Substitutions in a minibinder against a grass FBD domain-containing protein

The surface in question lies near the N-terminus of an FBD domain-containing protein from Poaceae, where a short leucine-bearing helix sits beside a strand that leads into a loop of charged and aromatic residues. A 63-residue minibinder covers it with a helix, a strand and nearby loops.

Target sequence: MLKLSELLGKTAISNLHLNFRCEKIWVKPEGRKQLLPVFRKLSFVNLFNISEEYDLNWTMFILQGAPTLKELCITVRDHLCEMTKGKRRYMHEFSEEKDKGLEWEPSALDFNHHSLAELCIYGFRAQDKFVRYARNIMEAAVNLVAVNLYKNPGCEKCKRRLPSGWTLTEMLLIRDKISKGMSSNVGVRFPS

Starting binder: LRLISDIVQAAQAEAERLSPDLDRVLPADLPAEENADGEAVVDPEDFEISFLNRRTGEQRPAN

Co-folded model of the target and the binder:
Amino acid sequence: MLKLSELLGKTAISNLHLNFRCEKIWVKPEGRKQLLPVFRKLSFVNLFNISEEYDLNWTMFILQGAPTLKELCITVRDHLCEMTKGKRRYMHEFSEEKDKGLEWEPSALDFNHHSLAELCIYGFRAQDKFVRYARNIMEAAVNLVAVNLYKNPGCEKCKRRLPSGWTLTEMLLIRDKISKGMSSNVGVRFPS
Amino acid sequence: LRLISDIVQAAQAEAERLSPDLDRVLPADLPAEENADGEAVVDPEDFEISFLNRRTGEQRPAN
């Protein structure tokens, strides 16, 4: 398991960019005390290339550790890129039983975050786990302005191109699922 | 094997030398190994950092 507090050293950062390369890989959740020295000025987090097989709730520990975070962006991929698979085959095979991803305690969901204004999810789909994640962020982030949802952008390396753009039916379904029973004024947006 | 913290700090220093617009993009897809002192280590060939230019959006390897 990889600890961000060890990865990043002790110097406070403003921007964090992590690339998961569509691999099943382990960031160990950490408490606010361990993270605060590095995360106390953190305003932007970008999590690249998380496999769609994973639940996203583990990312909530980053919010707990970064009280000044303003924007969280997550890119979810629906396939592994051929060019990266070979390098990771040995380590991936040892992690085969880790398809469940990170364990993160549900009690961490019971907190408020005052600075987060935007959540962006690329490769969003109306699966229960992604809807639940968006709802969890909306409940925790009391000053959230927008949830911006993008379809899978395709893959230049594989030259695959999925149909682009949200249909009206997709937008209505997703908005209903995310907002059902919520009293939030958060804008669920579908940028192009 | 090298300390992950040393690799990350060296990349930060290099990014700062090259341009104020560069951020590190860190790999997060490797299990951590530990040396005898309990510190996280990796094979540097497997721990590839890239630089993201915040102004242009361009990414390039750090080496």

All structures and binding outcomes here are computed, not measured. Each round is made on the best design so far, the baseline, and compared with it.

Round 1 changes the binder's Q to A at position 9 and A to P at position 32. Helical Q9 grazes target G9, and loop residue A32 rests on target L2. The predicted affinity is an improvement over the start, so both are kept. A9 has no lasting contact, while P32 lies against target M1 and W26. Proline may add nonpolar surface and stiffen the loop, but neither substitution is tested alone.

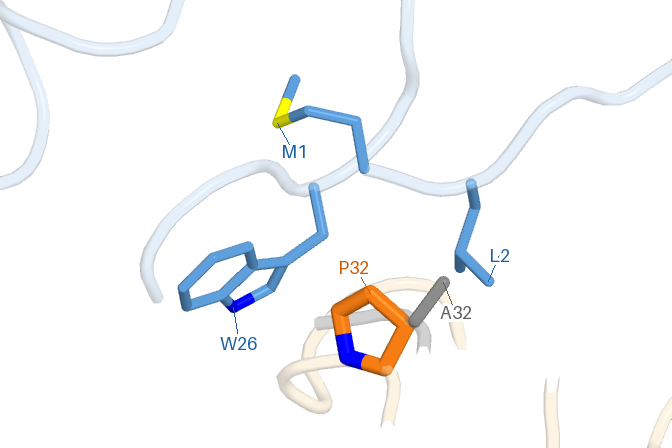
A to P at position 32, with the old side chain gray, the new one orange, and target M1, L2 and W26 blue. These views use one predicted model apiece and draw its polar contacts as dashes; the description keeps to bonds found in a majority of the models.

Round 2 is E to R at position 34, in the binder's second strand, where the glutamate has no consistent target partner. Predicted binding improves greatly, and R34 joins the baseline. It forms a salt bridge with target E6 and a hydrogen bond to the backbone of target M1. A long, positive side chain probably suits this acidic neighbor much better than another acid.

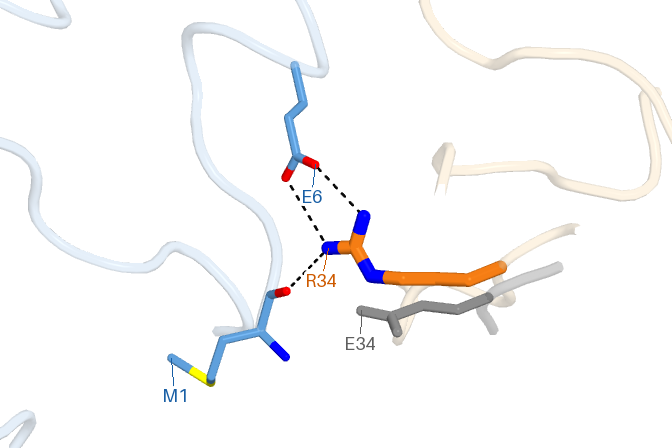
E to R at position 34, with target M1 and E6.

Round 3 tries R to A at position 34, replacing the side chain that reaches target M1 and E6. As a result, computed affinity decreases sharply, and R34 stays. Alanine keeps neither interaction, suggesting that the arginine itself matters, beyond the removal of a negative charge.

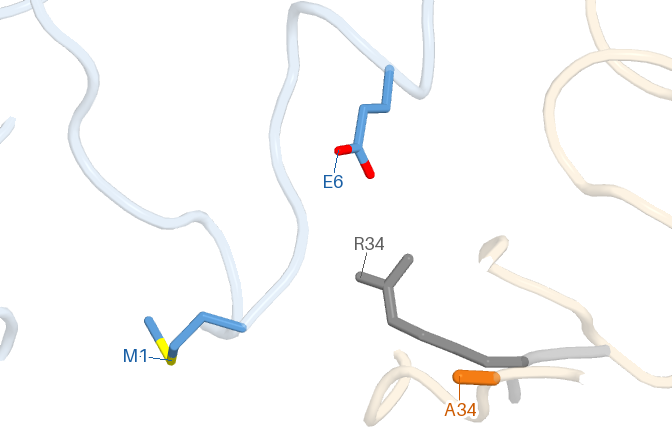
R to A at position 34, with target M1 and E6.

Round 4 is I to P at position 4, where the binder's first helix leans on target L7. Against the baseline, it likely loses heavily on binding and is dropped. The binder can no longer be placed reliably. Proline lacks an amide hydrogen and may distort the helix while also removing a hydrophobic contact.

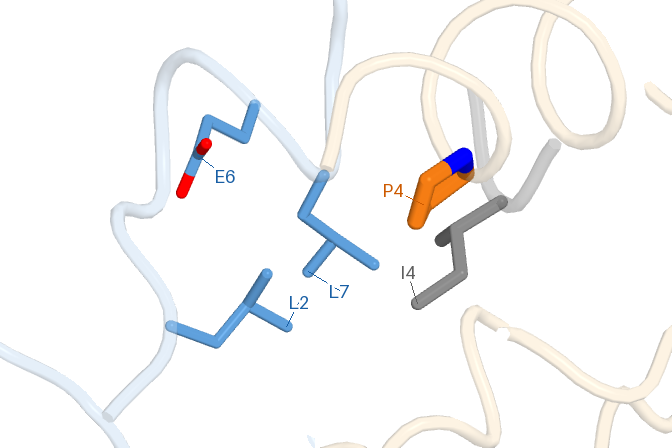
I to P at position 4, laid onto the earlier pose, with target L2, E6 and L7.

Round 5 is D to P at position 23, in the binder's first strand, where aspartate sits against target N15 and H17 and hydrogen-bonds to both. The expected effect is much weaker binding, so D23 remains. No dependable bound arrangement emerges, plausibly because proline cannot make those bonds and fits strands poorly.

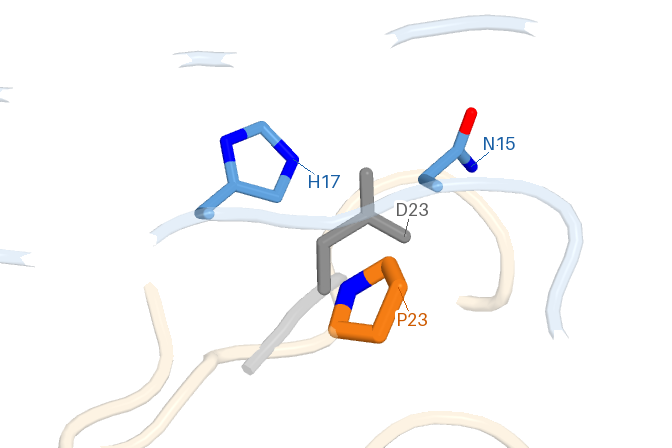
D to P at position 23, laid onto the earlier pose, with target N15 and H17.

Round 6 changes R to I at position 24, a strand residue that only brushes target L8, I13 and H17. Modelled affinity shows an improvement over the baseline, and I24 is carried forward. It merely skims target H17, so contacts do not explain the gain. Isoleucine's preference for strands may contribute.

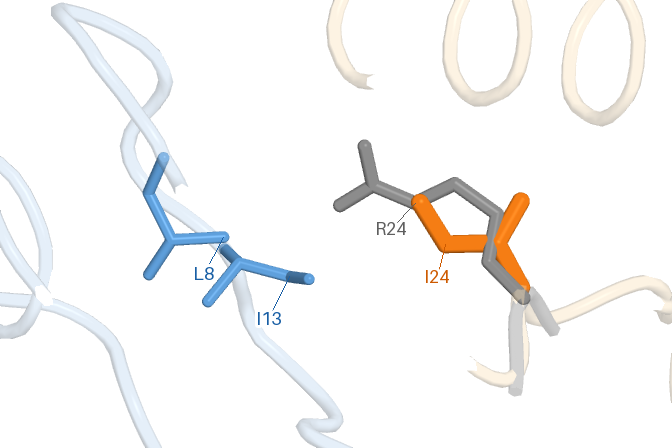
R to I at position 24, with target L8 and I13.

Round 7 combines D to V at position 23 with L to I at position 30. D23 hydrogen-bonds to target N15 and H17, while loop residue L30 lightly touches target R21 and W26. Predicted binding worsens greatly, and both are discarded. The binder's placement becomes uncertain. Valine suits strands, so lost hydrogen bonds could explain both position 23 results, though I30 may share the blame here.

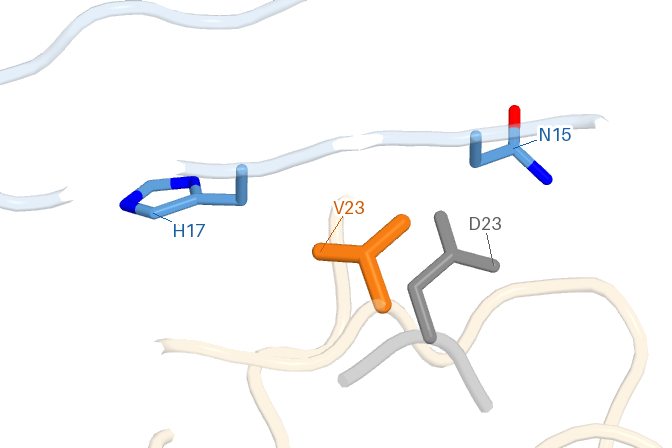
D to V at position 23, with target N15 and H17.

Round 8 makes two helix substitutions, S to L at position 5 and Q to Y at position 12. S5 skims target residues E6 through G9, and Q12 rests on target T11. Computed affinity decreases steeply, so neither is kept. L5 meets target L7, Y12 shifts to target L8 and I13, and a baseline contact between binder P32 and target L2 disappears. The added bulk may nudge the binder out of position.

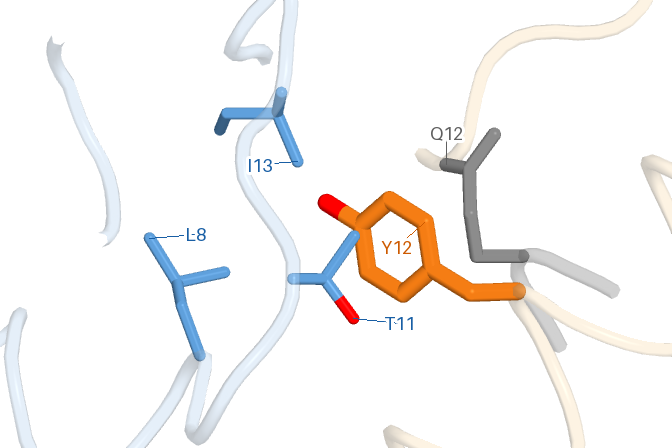
Q to Y at position 12, with target L8, T11 and I13.

Round 9 is L to S at position 26. This strand leucine nestles against target L7 and L18, and its backbone pairs with target H17 and N19. The variant likely loses to the baseline on binding by a wide margin, and L26 stays. There is no trustworthy bound model; presumably a small polar side chain cannot cover the target's leucines.

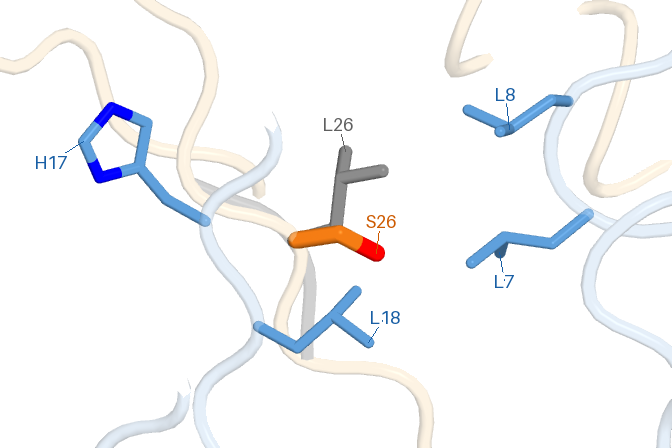
L to S at position 26, laid onto the earlier pose, with target L7, L8, H17 and L18.

Round 10 pairs L to A at position 26 with R to P at position 34. The leucine contacts target L7 and L18, and the arginine target M1 and E6. Binding is expected to get much weaker, and the pair is dropped. A26 keeps the backbone pairing without the side-chain packing, P34 has no stable partner, and binder F47 leaves target L7. Either substitution could account for the decline.

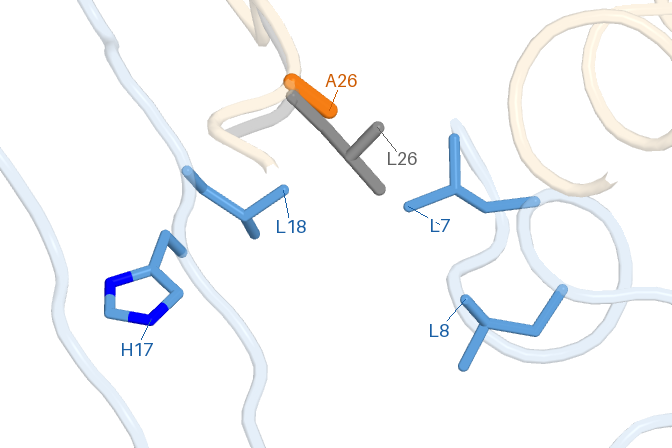
L to A at position 26, with target L7, L8, H17 and L18.

Round 11 changes A to I at position 28 and P to V at position 32, both in the loop. A28 touches target L18 and F20 and bonds to the backbone of target N19, while P32 now sits on target M1 and L2. Predicted affinity is an improvement over the baseline, and both are adopted. I28 keeps the backbone bond and meets target F20 and V27, V32 touches target L2, and binder D29 gives up target F20. Branched nonpolar side chains may fit this patch better, though their contributions cannot be separated.

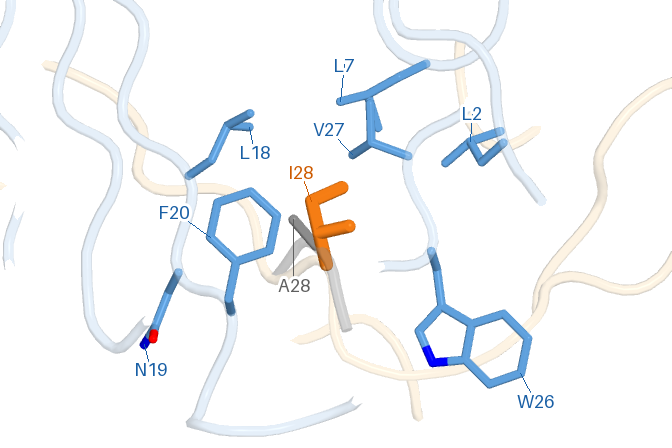
A to I at position 28, with target L2, L7, L18, N19, F20, W26 and V27.

Round 12 tries A to H at position 9 and D to K at position 29. A9 grazes target T11, while loop residue D29 lies against target R21 and E23, forming a salt bridge with R21. Modelled binding worsens markedly, so the baseline stands. H9 bonds to the backbone of target L8, but K29 only brushes target E23. The baseline contacts of binder Q12 and I24 with target T11 and I13 also vanish. Reversing the charge beside R21 is a plausible cause, though it is not isolated.

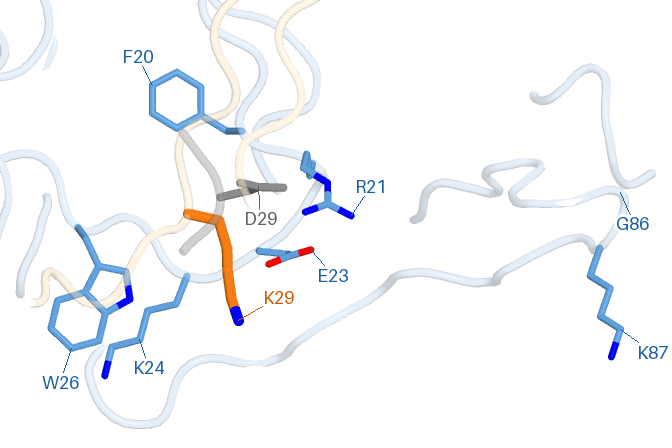
D to K at position 29, with target residues including F20, R21, E23, K24 and W26.

Round 13 combines L to Y at position 26 with P to F at position 31. L26 covers target L7 and L18, and loop residue P31 rests on target W26. As a result, computed affinity decreases greatly, and neither is retained. Y26 keeps the leucine's contacts and adds target L8 and L16, but F31 finds no steady partner, and binder Q12 and I24 again lose their packing. Tyrosine may be too large, or the loop may need its proline.

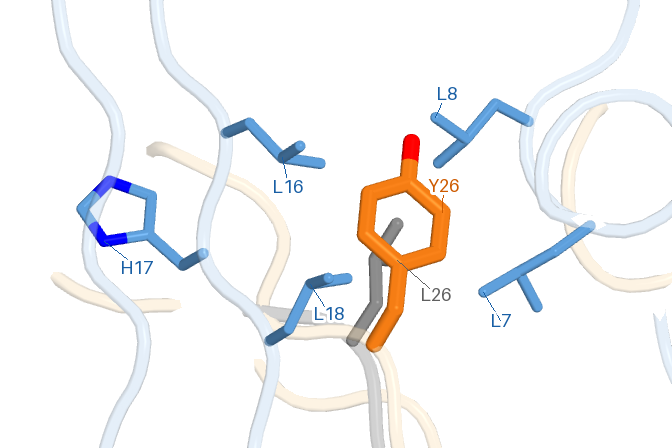
L to Y at position 26, with target L7, L8, L16, H17 and L18.

Round 14 is S to R at position 5, where the helical serine lightly touches target E6 through G9. Against the baseline, it likely loses on binding, so S5 stays. R5 settles on target G9, while binder Q12 and I24 part from target T11 and I13. As with leucine earlier, a larger side chain may disturb how the helix sits.

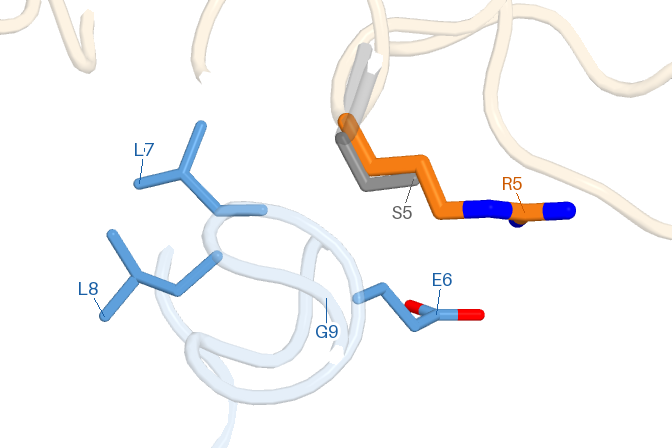
S to R at position 5, with target E6, L7, L8 and G9.

Round 15 is D to Y at position 46, a loop residue with no persistent target contact. Binding is expected to be about the same, and the baseline keeps D46. Y46 reaches target K87, R88 and R89, but lying against such flexible, charged side chains perhaps contributes little.

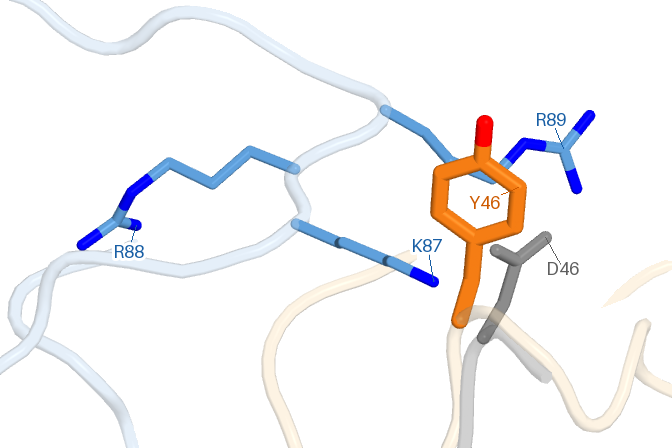
D to Y at position 46, with target K87, R88 and R89.

Round 16 changes I to W at position 28 and R to T at position 54. I28 contacts target N19, F20 and V27, while loop residue R54 grazes target N15. Predicted affinity shows a decline from the baseline, and both are dropped. W28 adds target L2, L4, L7 and L18, T54 has no lasting contact, and binder P31 loses target W26. Tryptophan may crowd the loop, although T54 could also contribute.

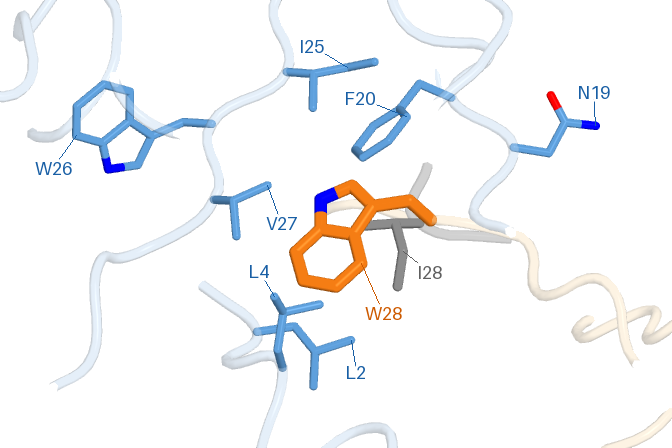
I to W at position 28, with target L2, L4, N19, F20, I25, W26 and V27.

The best design overall comes from round 11 and differs from the start by carrying A9, I24, I28, V32 and R34. It is predicted to bind far better than the start, with a confidently modelled interface.

Final binder: LRLISDIVAAAQAEAERLSPDLDIVLPIDLPVERNADGEAVVDPEDFEISFLNRRTGEQRPAN

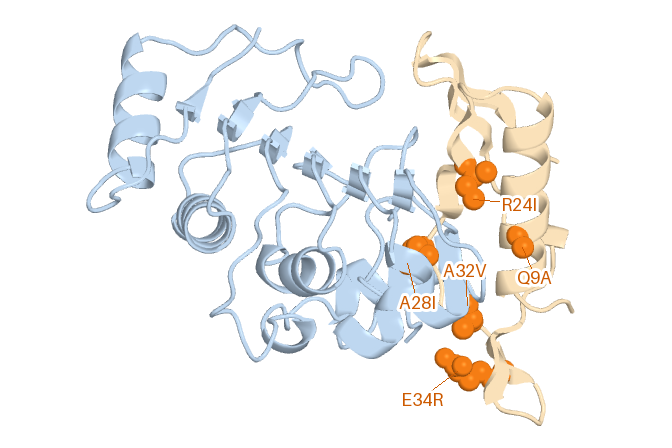
The final complex, with the target pale blue, the binder pale orange, and side chains that differ from the start as orange spheres.

The predictions favor a binder that pairs its backbone with target H17 and N19 and covers the adjoining hydrophobic surface with medium-sized nonpolar side chains. That means leucine at 26 against target L7 and L18, with binder I4, V8 and F47 also gathered around L7. Isoleucine is preferred to arginine at 24, and I28 and V32 are favored as a pair, facing target F20, V27 and L2, while binder P31 rests on target W26.

Around that core, the predictions favor matched polar partners: aspartate at 23 for target N15 and H17, aspartate at 29 for target R21, and, most clearly, arginine at 34 for target E6 and M1. They disfavor proline at 4 or 23, serine at 26 and a large residue at 5. Paired substitutions also caution against lysine at 29 and aromatics at 12, 26, 28 or 31. Touching more of the target does not by itself improve predicted binding, especially when existing contacts are lost in exchange.